# Substitutions in a minibinder against a Neisseriales LacI regulatory protein

The target is a LacI regulatory protein from Neisseriales, possibly a single domain of it.

Target sequence: MKSWQELLKAAIERSSIAKVAGELGYSRTTISLVNAGKYPGDTRHVERRIYELYSRIACPFTGNEISSQQCAERSSGSAPTSNPRALKHWSFCQQCPKRPEDKEQEQ

Starting binder sequence: SNNEEEGGKLVTEEFVRTFAKGLAEEAAKHPKAKRALNMALDGKLSKKLIIKLVDAFALLEPDPKEAMRLFDEVLAEAES

Folding the sequences together gives this model.
Amino acid sequence: MKSWQELLKAAIERSSIAKVAGELGYSRTTISLVNAGKYPGDTRHVERRIYELYSRIACPFTGNEISSQQCAERSSGSAPTSNPRALKHWSFCQQCPKRPEDKEQEQ
Amino acid sequence: SNNEEEGGKLVTEEFVRTFAKGLAEEAAKHPKAKRALNMALDGKLSKKLIIKLVDAFALLEPDPKEAMRLFDEVLAEAES
């Protein structure tokens, strides 16, 4: 998995500091300092937000890359009863080691 | 090598002013944030309180409840 610093730098390269800050919900000044390694405070909130928006997970079921948020949505909801393929995917996600932690799981 | 953060207390008035310029619009909307910023610019906050202030400003949009709590802590500690 890429680090949050790598994800942030890649996102800024694809667009700009101003646009990335807007997507993350932080000021441009905050993101500029974090990107330059000069932010003096705790970066954990920014890190979590970066992972939420820019982290990509190779989904073992589909073989496609998806965001961490998409993975959580697919794996944490109720079983989809109206679509057999979606139900199979959801069932796969319940045992997937890449599933974001929302519930306790057996080791 | 860069020793600004290792060689001592390098969170300076210039750094606070630069950071505050980027958040001036949001500071103007929040009296507690404005008071805390003014204390920092007047040199009344320790380095630890300045760092907490920076975190509070960064959180104004994504987590305003936590931001307000941090501003309250800064003001309370600075005024004690």
């Amino acid at each position: 998995m890429k680090s949050w610093q790598e994800l942030l730098k890649a996102a800024i390269e694809r667009s700009s500091i101003a646009k990335v800050a807007g997507e993350l919900g932080y000021s441009r000044t905050t993101i500029s300092l974090v990107n330059a390694g000069k932010y003096p405070g705790d970066t954990r909130h920014v890190e979590r937000r970066i992972y939420e928006l820019y982290s990509r997970i190779a989904c073992p079921f589909t073989g496609n890359e998806i965001s961490s948020q998409q993975c959580a949505e697919r794996s944490s909801g109720s079983a989809p009863t109206s679509n057999p393929r979606a139900l199979k995917h959801w069932s796969f996600c319940q045992q997937c080691p890449k599933r974001p932690e929302d519930k306790e799981q057996e080791q | 090598s860069n020793n600004e953060e290792e060689g001592g207390k390098l969170v300076t008035e210039e750094f606070v002013r630069t950071f505050a310029k980027g958040l001036a619009e949001e500071a103007a909307k929040h009296p507690k944030a404005k008071r805390a910023l003014n204390m920092a610019l007047d040199g009344k906050l320790s380095k630890k309180l300045i760092i907490k202030l920076v975190d509070a400003f960064a959180l104004l949009e994504p987590d305003p409840k936590e931001a307000m709590r941090l501003f309250d802590e800064v003001l309370a500690e600075a005024e004690s």

Every structure here is predicted, and every binding outcome is inferred from those predictions rather than measured.

## Variant 1: p.Glu61Arg

The starting binder is the first reference, meaning the best design so far. Its loop residue Glu61 only grazes target Gly25 and Tyr26. How does p.Glu61Arg look for predicted binding?

Result: Promising; predicted binding improves, and this variant becomes the reference. Arg61 rests against target Ser27. The gain may come from the longer side chain's reach, from removing a negative charge, or from both.

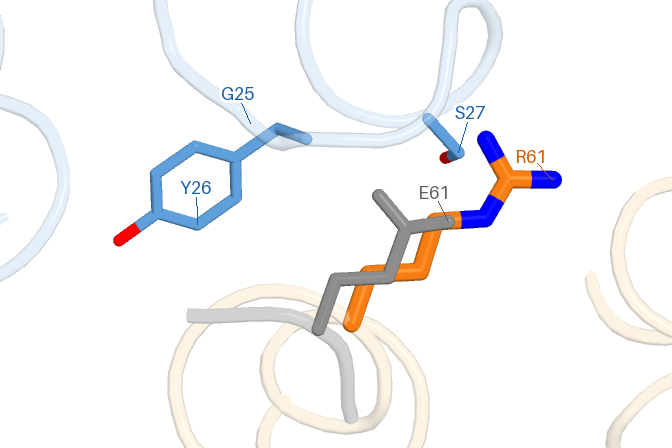
Binder p.Glu61Arg near target Gly25, Tyr26 and Ser27, with the old side chain gray, the new one orange and target residues blue. Throughout, dashed lines are the polar contacts of just the one model drawn; the text follows the consensus of the predictions, so the two can differ.

## Variant 2: p.Asp55Tyr

Asp55, in binder helix 4, hydrogen-bonds to target Tyr39 and the Asp42 backbone while touching Gly41. What is the computed verdict on p.Asp55Tyr?

Result: Very unfavorable, with much weaker predicted binding, so Asp55 stays. The model cannot place this binder reliably. A bulky aromatic ring probably cannot reproduce the hydrogen bonds that a short carboxylate makes with this target loop.

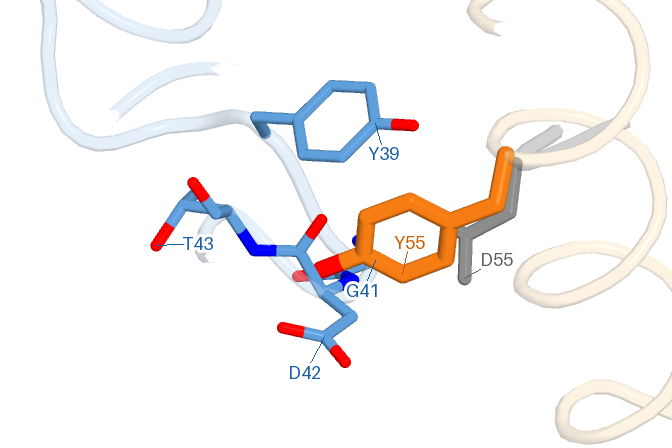
Binder p.Asp55Tyr laid onto the earlier pose, beside target Tyr39, Gly41, Asp42 and Thr43.

## Variant 3: p.Ala58Phe and p.Arg61Glu

Binder Ala58, in helix 4, sits against target Thr30 and Tyr39, and binder Arg61 touches target Ser27. Is modelled binding tighter or looser after p.Ala58Phe with p.Arg61Glu?

Result: Much looser in the model, and neither is kept. No dependable pose emerges. This sequence differs from the starting binder, which does have a defined interface, only by Phe58. That suggests the ring overfills a space suited to a methyl group.

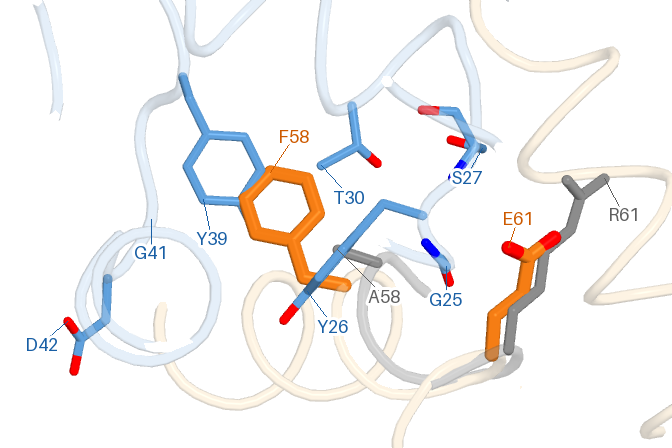
Binder p.Ala58Phe and p.Arg61Glu laid onto the earlier pose, with target residues including Ser27, Thr30 and Tyr39.

## Variant 4: p.Phe15Glu and p.Arg61Glu

Phe15, in binder helix 2, lies against target Leu33 and Pro40, while binder Arg61 meets target Ser27. After p.Phe15Glu and p.Arg61Glu, does predicted binding go down?

Result: Yes, predicted binding falls steeply, and the reference stands. The binder's placement becomes uncertain. Glu61 merely restores the starting residue, so suspicion falls on Glu15, which puts a charge where an aromatic ring covered nonpolar surface.

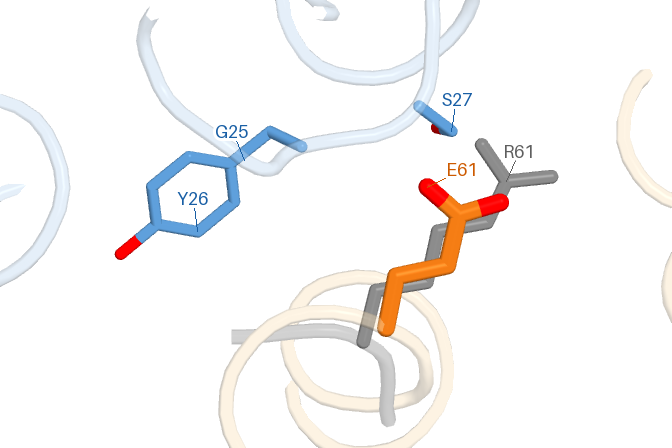
The p.Arg61Glu substitution in the binder, near target Gly25, Tyr26 and Ser27.

## Variant 5: p.Arg61Gly

The binder's loop residue Arg61 reaches target Ser27. Would p.Arg61Gly count as affinity-maturing in the model?

Result: No, predicted affinity stays about flat, and Arg61 is retained. Gly61 makes only glancing contact with target Gly25. In this background the Ser27 contact seems dispensable, so the earlier gain may owe something to removing glutamate.

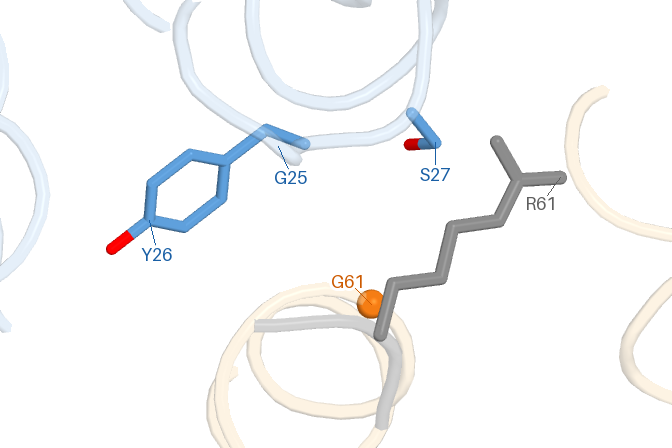
Binder p.Arg61Gly beside target Gly25, Tyr26 and Ser27.

## Variant 6: p.Gly22Leu

Gly22, in binder helix 2, just brushes target Thr29. Is the p.Gly22Leu variant predicted to be a weaker or stronger partner?

Result: Stronger, the prediction suggests, and it becomes the reference. Leu22 settles against target Thr29, although binder Phe15 loses its contacts with target Leu33 and Pro40. Leucine plausibly fills a gap beside the threonine methyl group, and it also favors a helix more than glycine does.

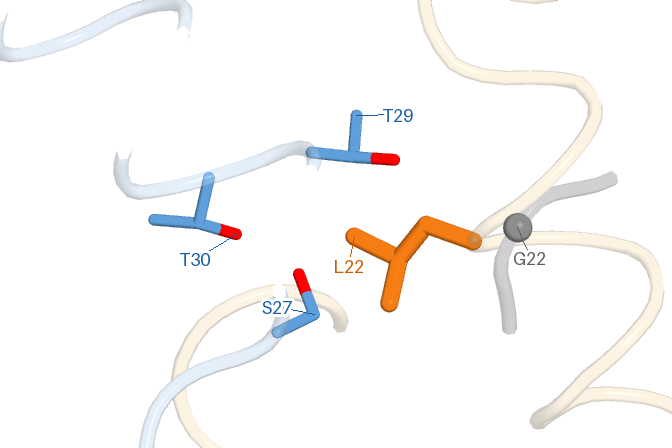
Binder p.Gly22Leu with target Ser27, Thr29 and Thr30.

## Variant 7: p.Val54Trp

Val54, in binder helix 4, nestles against target Tyr39 and Pro40. How does p.Val54Trp look for modelled binding?

Result: Poor; modelled binding deteriorates sharply, and Val54 stays. The prediction offers no trustworthy arrangement of the two chains. Tryptophan is hydrophobic too, but its double ring is probably too large for the space valine occupies.

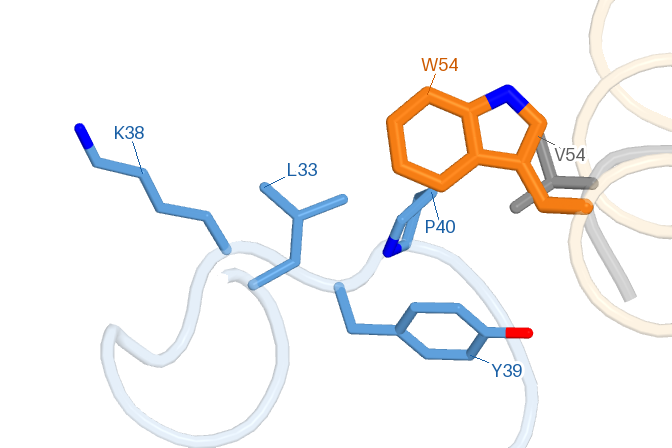
Binder p.Val54Trp with target Leu33, Lys38, Tyr39 and Pro40.

## Variant 8: p.Leu59Ile

Binder Leu59, in helix 4, leans on target His45. What is the predicted verdict on p.Leu59Ile?

Result: Strongly unfavorable, with far weaker predicted binding, so Leu59 remains. The complex has no reliable pose. Isoleucine branches closer to the backbone, which may disturb the helix or the fit against the histidine ring, though one contact hardly explains so large an effect.

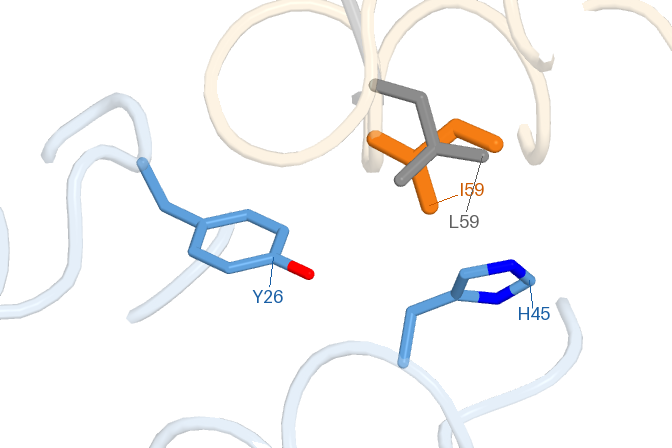
Binder p.Leu59Ile laid onto the earlier pose, near target Tyr26 and His45.

## Variant 9: p.Ala58Gly

In the current reference, the methyl group of binder Ala58 touches target Tyr39. Is computed binding tighter or looser after p.Ala58Gly?

Result: Far looser by prediction, and Ala58 is kept. The model no longer settles on a binding position. Glycine removes the methyl contact and may loosen helix 4. Taken with the Phe58 variant, this points to a site that needs a side chain, but a small one.

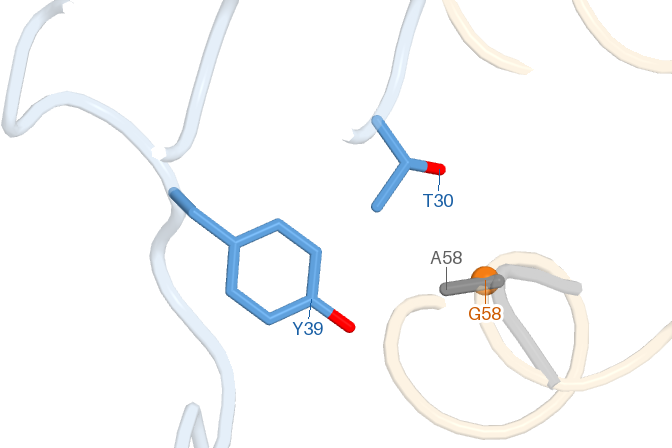
Binder p.Ala58Gly laid onto the earlier pose, beside target Thr30 and Tyr39.

## Variant 10: p.Asp55Val

Binder Asp55 still touches target Gly41 and hydrogen-bonds to Tyr39 and the Asp42 backbone. Does p.Asp55Val lower predicted binding?

Result: Yes, predicted binding drops a long way, and the reference is unchanged. No convincing pose is found. Valine is close to aspartate in size, but its side chain cannot hydrogen-bond. Bulk alone is therefore unlikely to explain the Tyr55 result, and the carboxylate itself seems to matter.

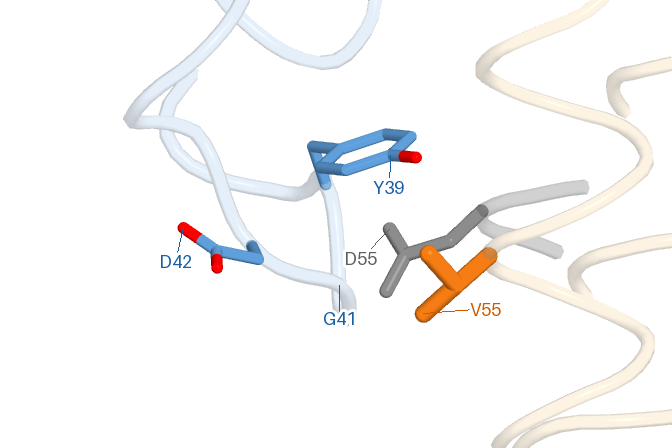
Binder p.Asp55Val laid onto the earlier pose, with target Tyr39, Gly41 and Asp42.

## Variant 11: p.Pro62Met

Pro62, in the binder loop after helix 4, lies against target Tyr26. Would the model class p.Pro62Met as affinity-maturing?

Result: No, it severely erodes predicted affinity, and Pro62 stays. The binder's position is left unresolved. Proline fits well against aromatic rings and stiffens the backbone, and flexible methionine may give up both advantages.

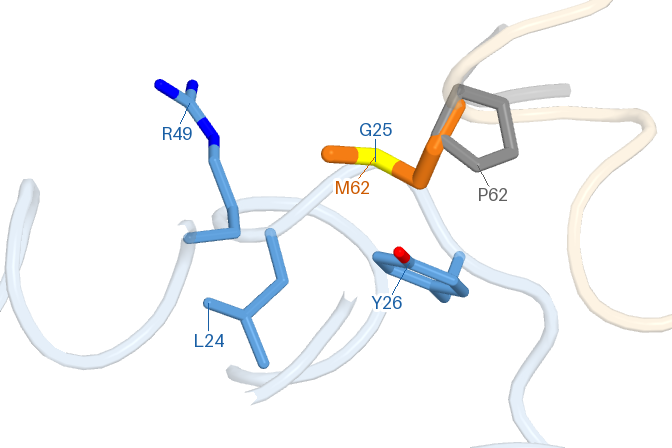
Binder p.Pro62Met laid onto the earlier pose, near target Leu24, Gly25, Tyr26 and Arg49.

## Variant 12: p.Leu22Val

Binder Leu22 sits against target Thr29 from helix 2. Is the p.Leu22Val variant expected to be a weaker or stronger partner?

Result: Weaker, it appears from the model, so Leu22 is retained. Val22 keeps no consistent contact with the target. Like glycine, valine seems too short to engage Thr29 properly, and it suits a helix less well than leucine.

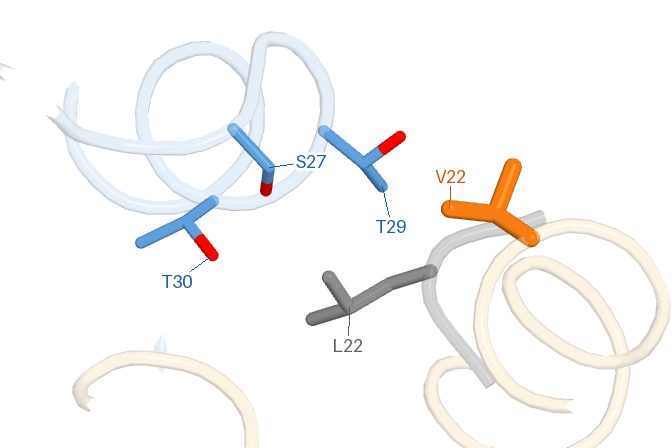
Binder p.Leu22Val with target Ser27, Thr29 and Thr30.

## Variant 13: p.Arg61Gly

Binder Arg61 touches target Ser27 as before, but the reference now carries Leu22. How does p.Arg61Gly look for predicted binding in this setting?

Result: Poor; predicted binding deteriorates greatly, and Arg61 stays. The model gives no secure pose, although the same substitution is roughly neutral alongside Gly22. The contacts do not explain the difference, but it shows that tolerance in one background may not transfer to another.

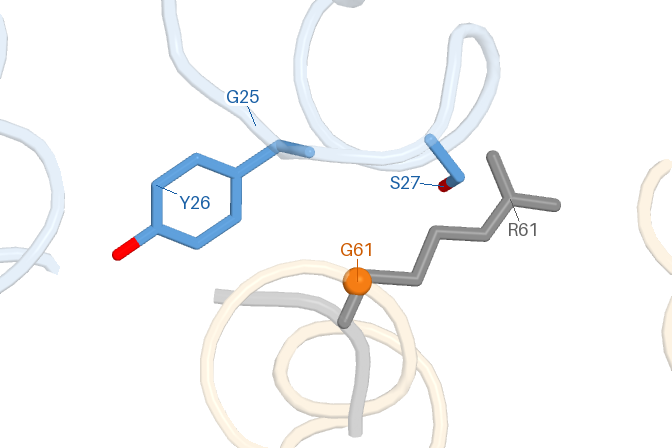
Binder p.Arg61Gly near target Gly25, Tyr26 and Ser27.

## Variant 14: p.Phe19Tyr and p.Glu66Gly

Phe19, in binder helix 2, now contacts target Leu33, Tyr39 and Pro40. Binder Glu66, in helix 5, has no lasting target contact. What is the computed verdict on p.Phe19Tyr with p.Glu66Gly?

Result: Unfavorable, with weaker predicted binding, and neither is carried forward. The binder shifts: Tyr19 meets target Thr29 instead, binder Phe15 regains target Leu33, and Gly66 stays clear of the target. The added hydroxyl may suit the nonpolar patch poorly, or glycine may weaken helix 5; this variant cannot separate the two.

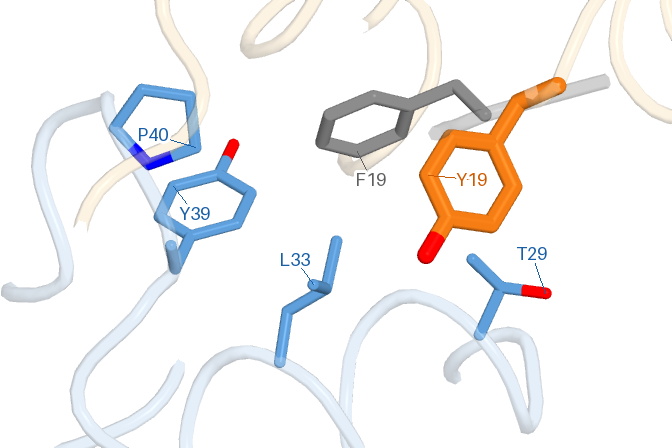
The p.Phe19Tyr substitution in the binder, with target Thr29, Leu33, Tyr39 and Pro40.

## Variant 15: p.Glu13Pro and p.Asn38Asp

Neither binder Glu13, in helix 2, nor binder Asn38, in helix 3, makes regular contact with the target. Is modelled binding tighter or looser after p.Glu13Pro with p.Asn38Asp?

Result: Much tighter in the model, and this variant becomes the reference. Both new residues remain off the interface, yet the pose shifts. Binder Leu10 gains contacts with target Lys38 and Pro40, and binder Val11 with Pro40. The effect is presumably indirect, perhaps a reshaping near the start of helix 2, but neither substitution can be credited alone.

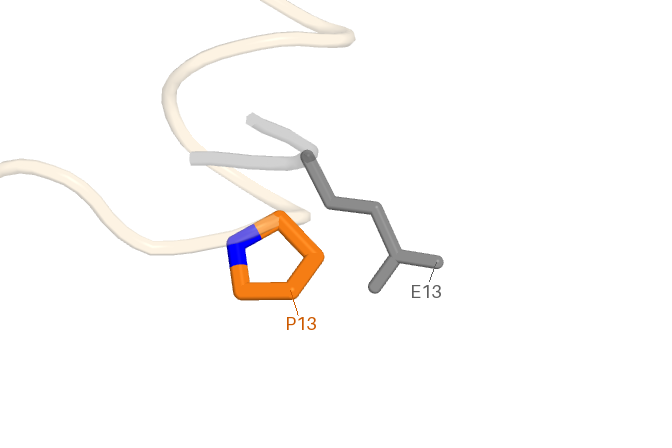
Binder p.Glu13Pro, with the old binder laid onto the new pose and no target residue close enough to draw.

## Variant 16: p.Gly7Val and p.Asp55Val

Gly7, in binder helix 1, skims target Pro40. Binder Asp55 keeps its hydrogen bonds to target Tyr39 and the Asp42 backbone, and its contact with Gly41. Does predicted binding go down after p.Gly7Val and p.Asp55Val?

Result: Yes, predicted binding goes down heavily, and both are dropped. The chains find no credible arrangement. Val55 alone has a similar effect in variant 10, so losing those hydrogen bonds could be enough. The contribution of Val7 is unknown.

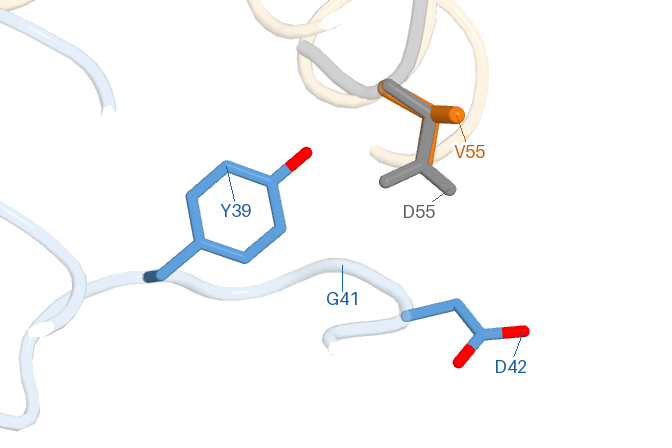
Binder p.Asp55Val laid onto the earlier pose, beside target Tyr39, Gly41 and Asp42.

## Variant 17: p.Lys21Glu

Lys21, in binder helix 2, has no persistent contact with the target. Would p.Lys21Glu be considered affinity-maturing by prediction?

Result: No, predicted affinity erodes badly, so Lys21 remains. Glu21 also stays off the target, but binder Leu10 loses target Lys38 and Pro40, and binder Ile51 loses Pro40. Reversing the charge may disturb interactions within the binder that position these residues, though the contacts do not reveal how.

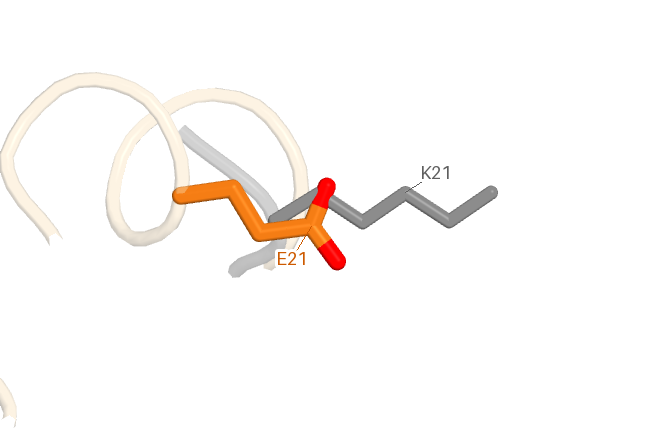
Binder p.Lys21Glu, with the old binder laid onto the new pose and no target residue near enough to show.

## Variant 18: p.Phe19Gln

In this reference, the ring of binder Phe19 rests on target Leu33. Is the p.Phe19Gln variant computed to be a weaker or stronger partner?

Result: Much weaker, the prediction indicates, and Phe19 is kept. Gln19 only grazes target Thr29 and Leu33, and binder Leu23 loses its contact with Thr29. A flexible polar amide probably cannot replace the ring's broad nonpolar face, a reading that also fits the Tyr19 variant.

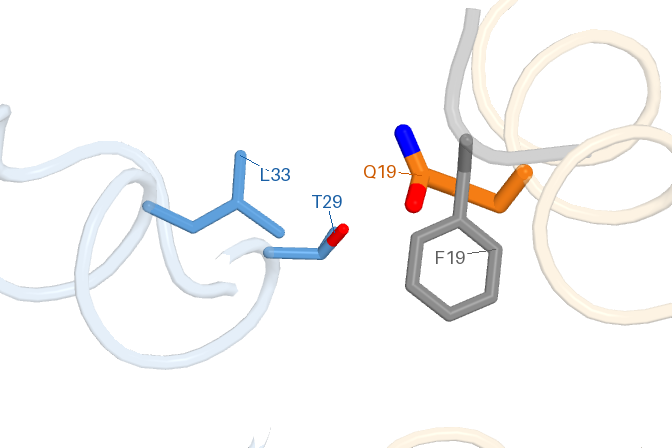
Binder p.Phe19Gln with target Thr29 and Leu33.

## The final design

The best design overall is variant 15, carrying p.Glu13Pro, p.Gly22Leu, p.Asn38Asp and p.Glu61Arg. It is predicted to bind far better than the starting binder, and its interface is modelled with confidence.

Final binder sequence: SNNEEEGGKLVTPEFVRTFAKLLAEEAAKHPKAKRALDMALDGKLSKKLIIKLVDAFALLRPDPKEAMRLFDEVLAEAES

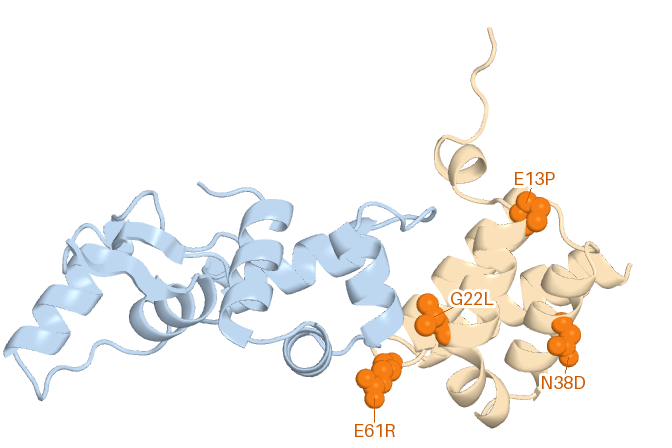
The whole final complex, with the target pale blue, the binder pale orange and side chains that differ from the start as orange spheres.

## What this target wants from a binder

The predictions favor nonpolar cover for target Leu33 and Pro40. Binder Leu10, Val11, Phe15, Ile51 and Val54 gather around Pro40, while Phe15 and Phe19 cover Leu33. Target Thr29 is met by binder Leu22 and Leu23, and at position 22 leucine outperforms the shorter glycine and valine.

Along binder helix 4, the predictions favor an exact fit: compact Val54 against target Tyr39 and Pro40, small Ala58 against Thr30 and Tyr39, and Leu59 against His45. Binder Asp55 supplies the polar anchor, hydrogen-bonding to target Tyr39 and the Asp42 backbone. In the following binder loop, the preferred residues are Arg61 at target Ser27 and Pro62 at Tyr26.

Away from the interface, the models favor keeping binder Lys21 and the Pro13 and Asp38 pair. They disfavor large rings at binder positions 54 and 58, glycine at 58, polar replacements for Phe15 or Phe19, loss of the Asp55 carboxylate, methionine at 62, and even isoleucine for Leu59.